# Designing a minibinder against a bacterial DUF4258 domain-containing protein

Target sequence: MKPIRITKHAQEQFNYRGTTEEEIIETIQTSNWAPAELGRLEARKDFSFNSTWNKKFYKIKQVRPIFIEEESEIVVVTVYVYYV

Starting binder: NLSVREYMRIGRRLVRAARRFQRIKRRIAAGGSSSSIQQELEEVEEQIIQLIARIENMPYEKARNIFLNNPDNVAKQRLDSIEHTLAELEEQMQ

Backbone model:
């Protein structure tokens, strides 16, 4: 697996969206990749949550990094976090 | 996949729809509720779902499921991330 770099924008976003660098890297390393916008890639992984987000209880947090595979590295450009 | 120009067009529409969605939600939270406000909400939700499906290249039903499970969170995340991407693309075109 190529080294993973997380852009400053993605770093500024992921904490308040409720994820961590560890979860982002794990998702990319352990999940199937699918096409995303602008020639980018995405991966998805469900994490146990069993907690409240915005006054509603959710069992699962799904982490969805959006990334680019370059010749020598993987670059994460943004991360979506969904509660199910 | 969308071209850069198409992404910017659809992305701008999605940003506008997400902002309209937030305004409608604030009106409802402030106690404004009517059949016309509910119709307006349903129209903008459908618009957001369709635009997400197009910009993310996913089936409509998948986009609908993602959005309706957590509409406020999805709208905010898409608004923030797409606005960032649009700003970068506009800068590159200068």

Every structure and binding effect described here is predicted by computation, and none has been measured in a laboratory.

## Helix 4 and the loop before it

What happens when N70S and R78Y are made together? The binder's loop residue Asn70 only brushes target Trp53, Tyr58 and Tyr83. Its Arg78, on helix 4, rests on target Tyr80 and hydrogen-bonds to Tyr82, near the similarly charged Arg64.

The pair is predicted to impair binding severely. No reliable bound structure emerges, so neither change can be singled out. The starting binder remains the template, the best design so far, on which the next changes are made.

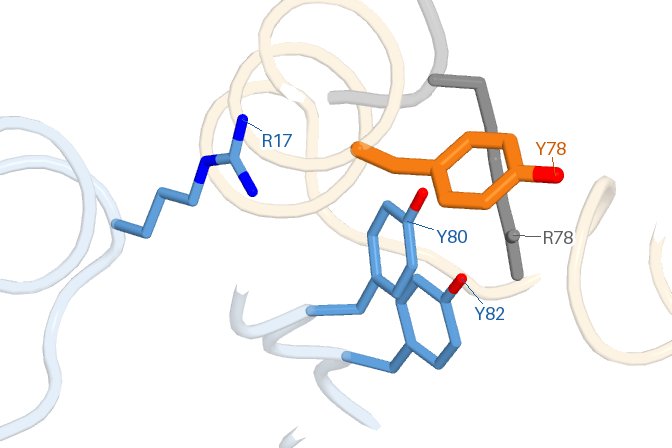
R78Y laid onto the earlier pose, with the old side chain gray, the new one orange, and target Arg17, Tyr80 and Tyr82 blue. In every panel, a dashed line is a polar contact in that particular model; the text counts only contacts that most of the models share.

How do S81D and H84F affect helix 4? Binder Ser81 hydrogen-bonds to target Arg17 and Thr78 and lies against Tyr80, while binder His84 leans on target His9.

This design is expected to help, and both changes enter the template. Asp81 forms a salt bridge with target Arg17, hydrogen-bonds to His9 and Thr78, and still meets Tyr80. Phe84 stays against target His9. Pairing a carboxylate with arginine plausibly contributes, although the changes are not tested separately.

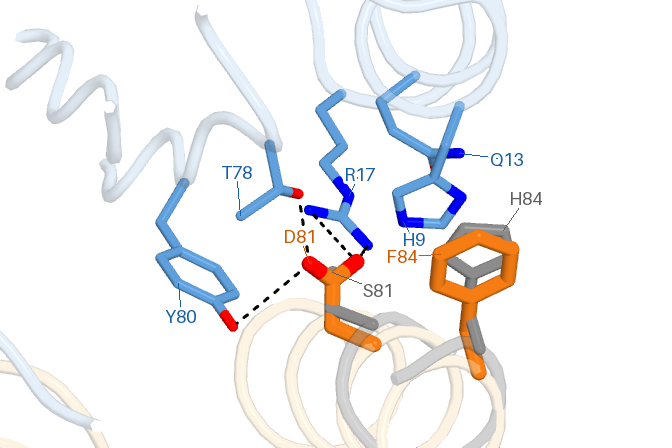
S81D and H84F, with target His9, Arg17, Thr78 and Tyr80.

What does Q77W do? Binder Gln77 lies against target Arg17 and Tyr80, hydrogen-bonds to the backbone of Val81, and bonds to Arg17 through its own backbone.

The design is far inferior by the score and cannot be placed on the target with confidence. A bulky indole probably cannot reproduce glutamine's fit and hydrogen bonding.

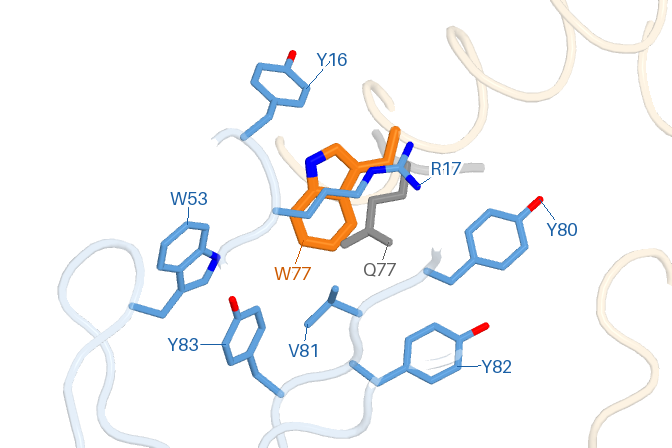
Q77W, with target Arg17, Tyr80 and Val81.

What about N70S alone? In the current template, binder Asn70 touches target Tyr58 and hydrogen-bonds to it.

Serine is predicted to improve binding and is carried forward. It makes the same kinds of contact with target Tyr58, so the contacts do not explain the gain.

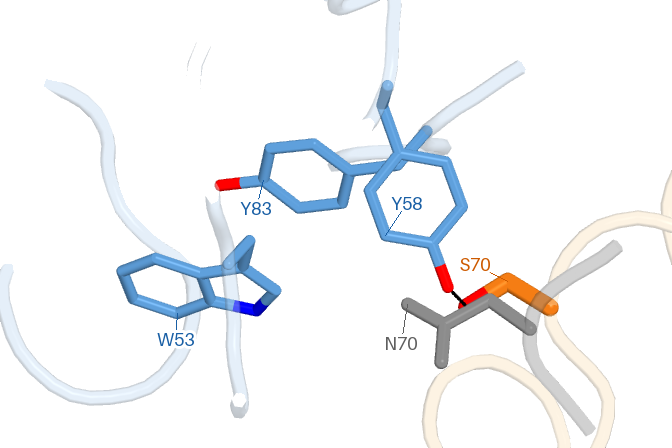
N70S, with target Trp53, Tyr58 and Tyr83.

## Around the target's last strand

How does the binder respond to N69Q with Q77E? Its Asn69, on helix 3, sits against target Val84, and its Gln77 links target Arg17, Tyr80 and the Val81 backbone.

These changes are expected to hurt badly. Gln69 gains a hydrogen bond to the target's Tyr83 backbone, but Glu77 retains only packing against target Arg17. The binder shifts, also losing the bond from its Asn73 to target Val81 and contacts with Tyr82. Glutamate's side chain cannot donate a hydrogen bond as glutamine's can, which may contribute.

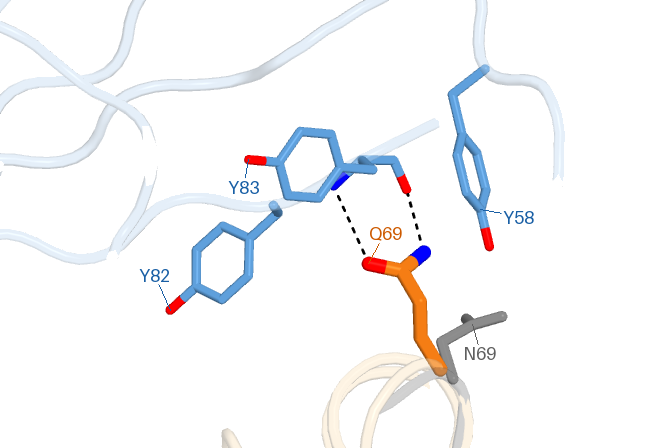
N69Q, with the old binder laid onto the new pose beside target Tyr58, Tyr82 and Tyr83.

What follows from N73I and T85E, both on helix 4? Binder Asn73 hydrogen-bonds to the target's Val81 backbone, while binder Thr85 scarcely reaches target Leu38 and Arg40.

By the score, this design is inferior. Ile73 settles against target Tyr58 and Tyr83, and Glu85 meets target Leu38 and forms a salt bridge with Arg40. These additions may not repay the lost backbone bond.

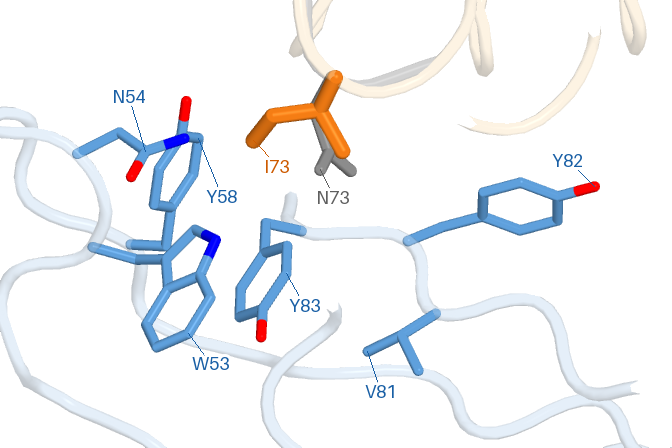
N73I, with target Tyr58, Val81 and Tyr83.

What if I55H accompanies N73A? Binder Ile55, on helix 2, grazes target Glu37, and binder Asn73 supplies the bond to the target's Val81 backbone.

Predicted binding is greatly impaired, and the binder's position becomes uncertain. Alanine's side chain cannot make that bond, which again suggests a role for Asn73, but neither design isolates it.

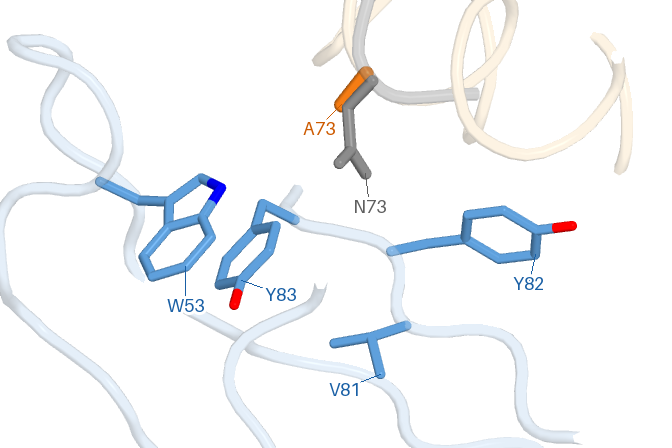
N73A, with target Trp53, Val81, Tyr82 and Tyr83.

How do E56L and D81F fare? Binder Glu56, on helix 2, forms a salt bridge with target Arg64 and hydrogen-bonds to Tyr82. Binder Asp81 engages target His9, Arg17, Thr78 and Tyr80.

The combination is expected to hurt considerably and yields no dependable complex. Both changes replace an arginine's acidic partner with a nonpolar group, so either could be responsible.

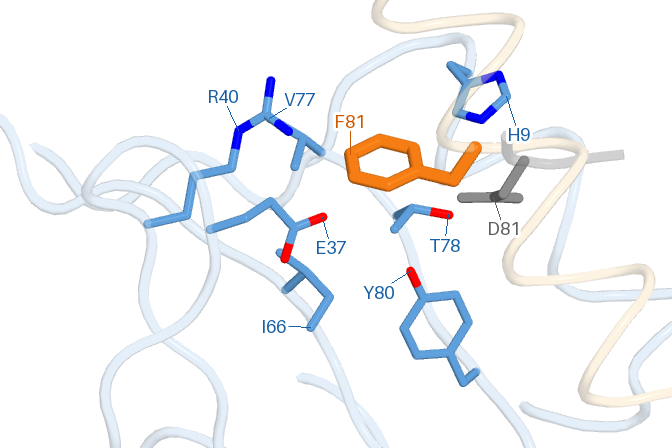
D81F, with target His9, Thr78 and Tyr80.

What is the effect of V74W? Binder Val74, early in helix 4, rests against target Tyr82.

Tryptophan is far inferior by the score, with no trustworthy placement to inspect. Its large ring may crowd a space that accommodates valine.

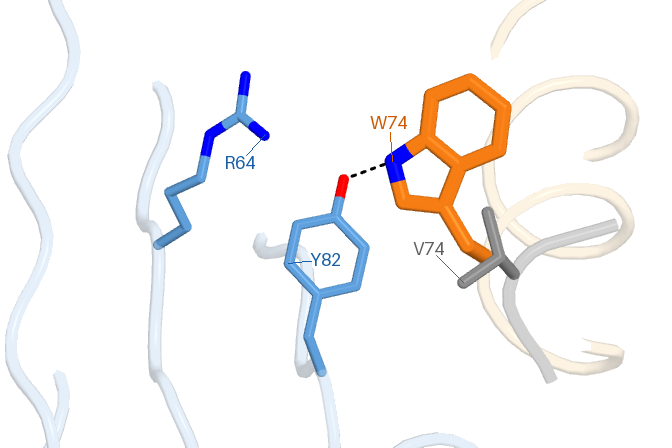
V74W, with target Arg64 and Tyr82.

## Around target Arg17

What does D80Q bring? Binder Asp80, on helix 4, makes only marginal contact with target Arg17.

Predicted binding is essentially unchanged, and the template keeps aspartate. Gln80 hydrogen-bonds to target Arg17, but the new bond may merely offset the loss of a nearby negative charge.

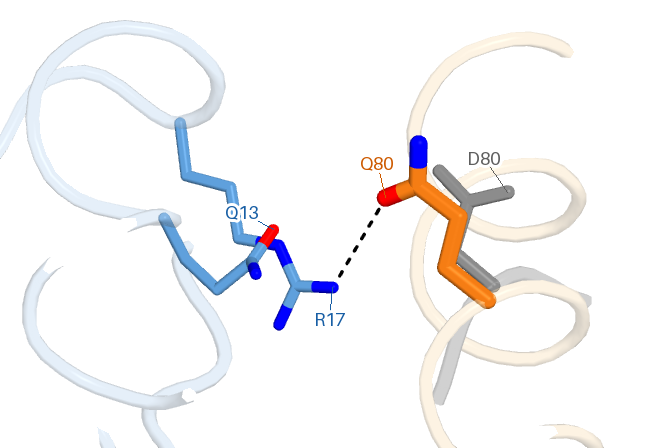
D80Q, with target Gln13 and Arg17.

What happens with V4L and D81W? Binder Val4, on helix 1, lightly touches target Leu38. Binder Asp81 holds the salt bridge to target Arg17 and bonds to His9 and Thr78.

Together they are predicted to impair binding sharply, leaving no convincing bound arrangement. Losing the carboxylate to a large ring is a likely cause, though V4L cannot be cleared.

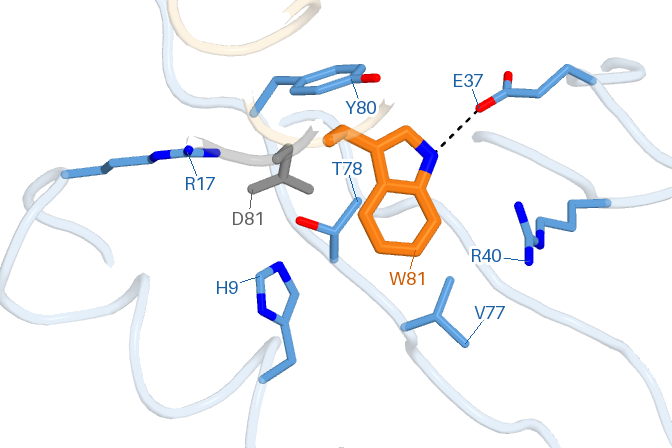
D81W, with target His9, Arg17, Thr78 and Tyr80.

And D81T on its own? It puts a small, neutral side chain where binder Asp81 meets target His9, Arg17, Thr78 and Tyr80.

The change is expected to hurt greatly. Thr81 still lies against target Thr78 and Tyr80 and hydrogen-bonds to Arg17, but the salt bridge and the bonds to His9 and Thr78 disappear. Aspartate's charge and bonding geometry therefore seem to matter beyond its small size.

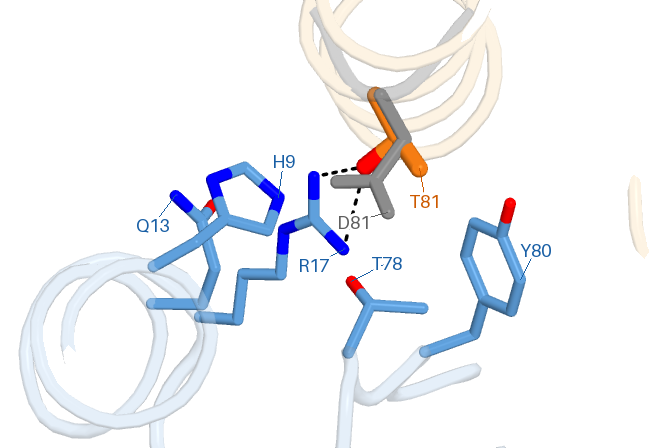
D81T, with target His9, Arg17, Thr78 and Tyr80.

How does Q77I compare with the template? It replaces the binder glutamine that lies across target Arg17 and Tyr80 and bonds to the Val81 backbone.

The design is much inferior by the score, and its docking is unresolved. Isoleucine, like tryptophan and glutamate, lacks the side-chain amide that this site appears to favor.

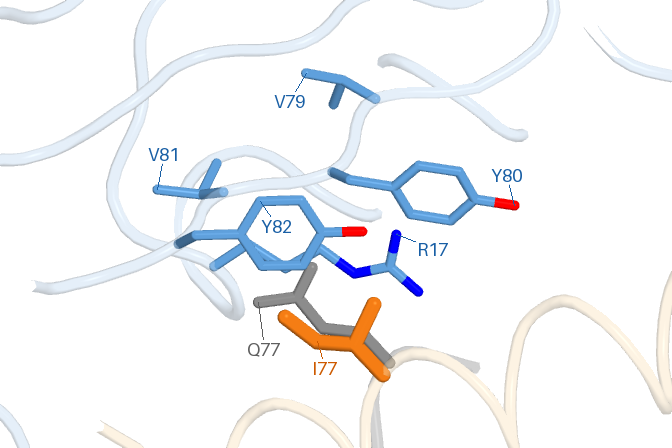
Q77I, with target Arg17, Tyr80 and Val81.

## Across the target's strands

What comes of K62R with V74S? Binder Lys62, on helix 3, sits near another positive charge, target Arg44, while binder Val74 contacts target Tyr82.

A large loss of binding is predicted, without a credible model of the complex. Arginine preserves the possible repulsion and serine removes nonpolar surface, but their separate effects are unknown.

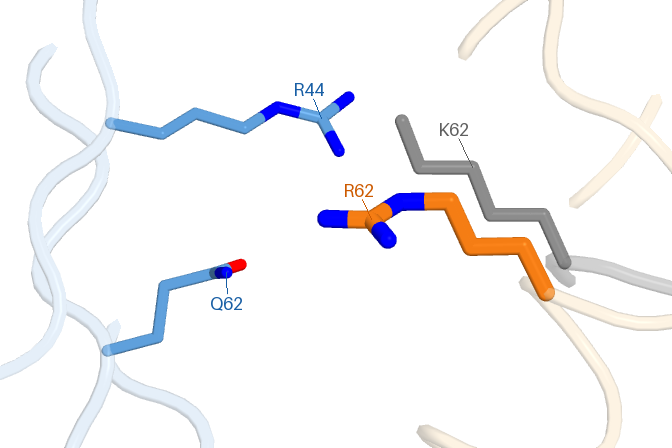
K62R, with target Arg44 and Gln62.

What does R78Y do alone? In this template, binder Arg78 lies against target Tyr80 and hydrogen-bonds to it, still close to target Arg64.

It is predicted to improve binding greatly and joins the template. Tyr78 rests on target Tyr80 and hydrogen-bonds to Tyr82. Binder Leu2 gains a backbone bond to target Glu37, while binder Glu56 and Val74 lose their contacts with target Tyr82. A neutral aromatic ring probably suits these tyrosines and relieves repulsion from Arg64.

R78Y and N70S together are expected to hurt the starting binder badly, yet both now belong to the template. The difference is S81D and H84F, so a change's predicted value can depend on the rest of the interface.

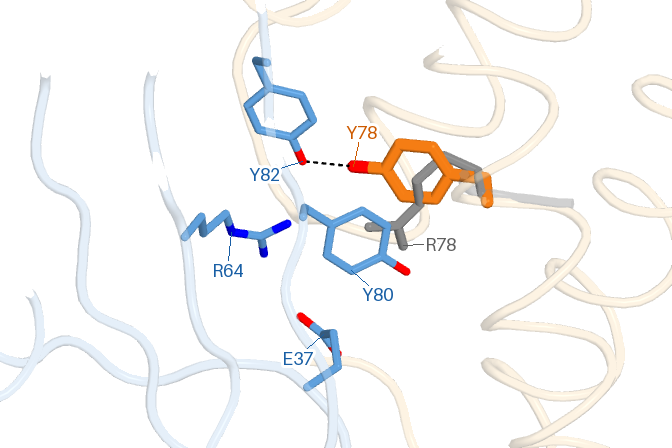
R78Y, with target Glu37, Arg64, Tyr80 and Tyr82.

What results from N69I and T85Q? Binder Asn69 touches target Val84 and bonds through its backbone to Lys56 and Tyr58. Binder Thr85 just skims target Leu38 and Arg40.

The pair is far inferior by the score and is not kept. Ile69 retains target Tyr58 and Val84 but loses the bond to Lys56, while Gln85 gains one to target Arg40. Binder Asn1 also loses its bond to the target's Ala36 backbone. These mixed shifts do not clearly explain so large a drop.

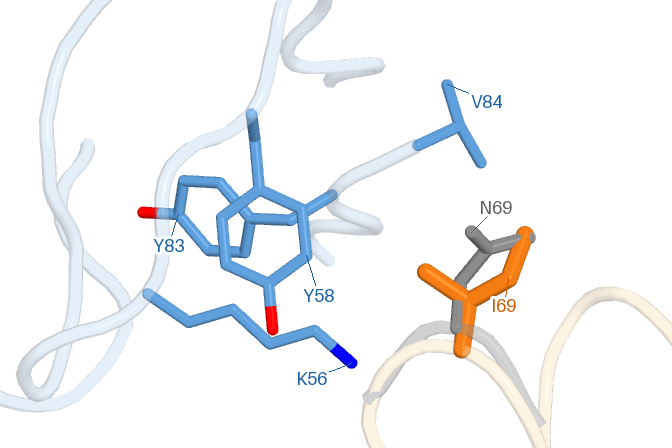
N69I, with target Lys56, Tyr58, Tyr83 and Val84.

## The whole interface

The best design carries N70S, R78Y, S81D and H84F. It is far superior to the starting binder by the score, and its interface is predicted with confidence.

Final binder: NLSVREYMRIGRRLVRAARRFQRIKRRIAAGGSSSSIQQELEEVEEQIIQLIARIENMPYEKARNIFLNSPDNVAKQYLDDIEFTLAELEEQMQ

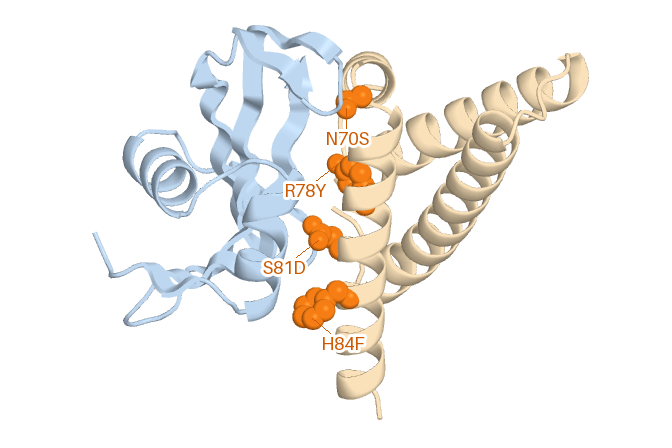
The final complex, with the target pale blue, the binder pale orange, and side chains that differ from the start as orange spheres.

The predictions favor an interface centered on the binder's helix 4. They favor aspartate at binder position 81, facing target Arg17, His9 and Thr78, and glutamine at 77, reaching the target's Val81 backbone. With the other retained changes present, tyrosine at binder position 78 suits target Tyr80 and Tyr82 much better than arginine does, and serine is preferred to asparagine at 70. Support for binder Asn73, Phe84, Asn69 and Glu56 is less direct, since each is changed only alongside another residue.

The predictions disfavor giving up the binder's carboxylate at 81 or its amide at 77, and placing tryptophan at 74. They also caution against trading hydrogen bonds to the target's backbone for new contacts elsewhere.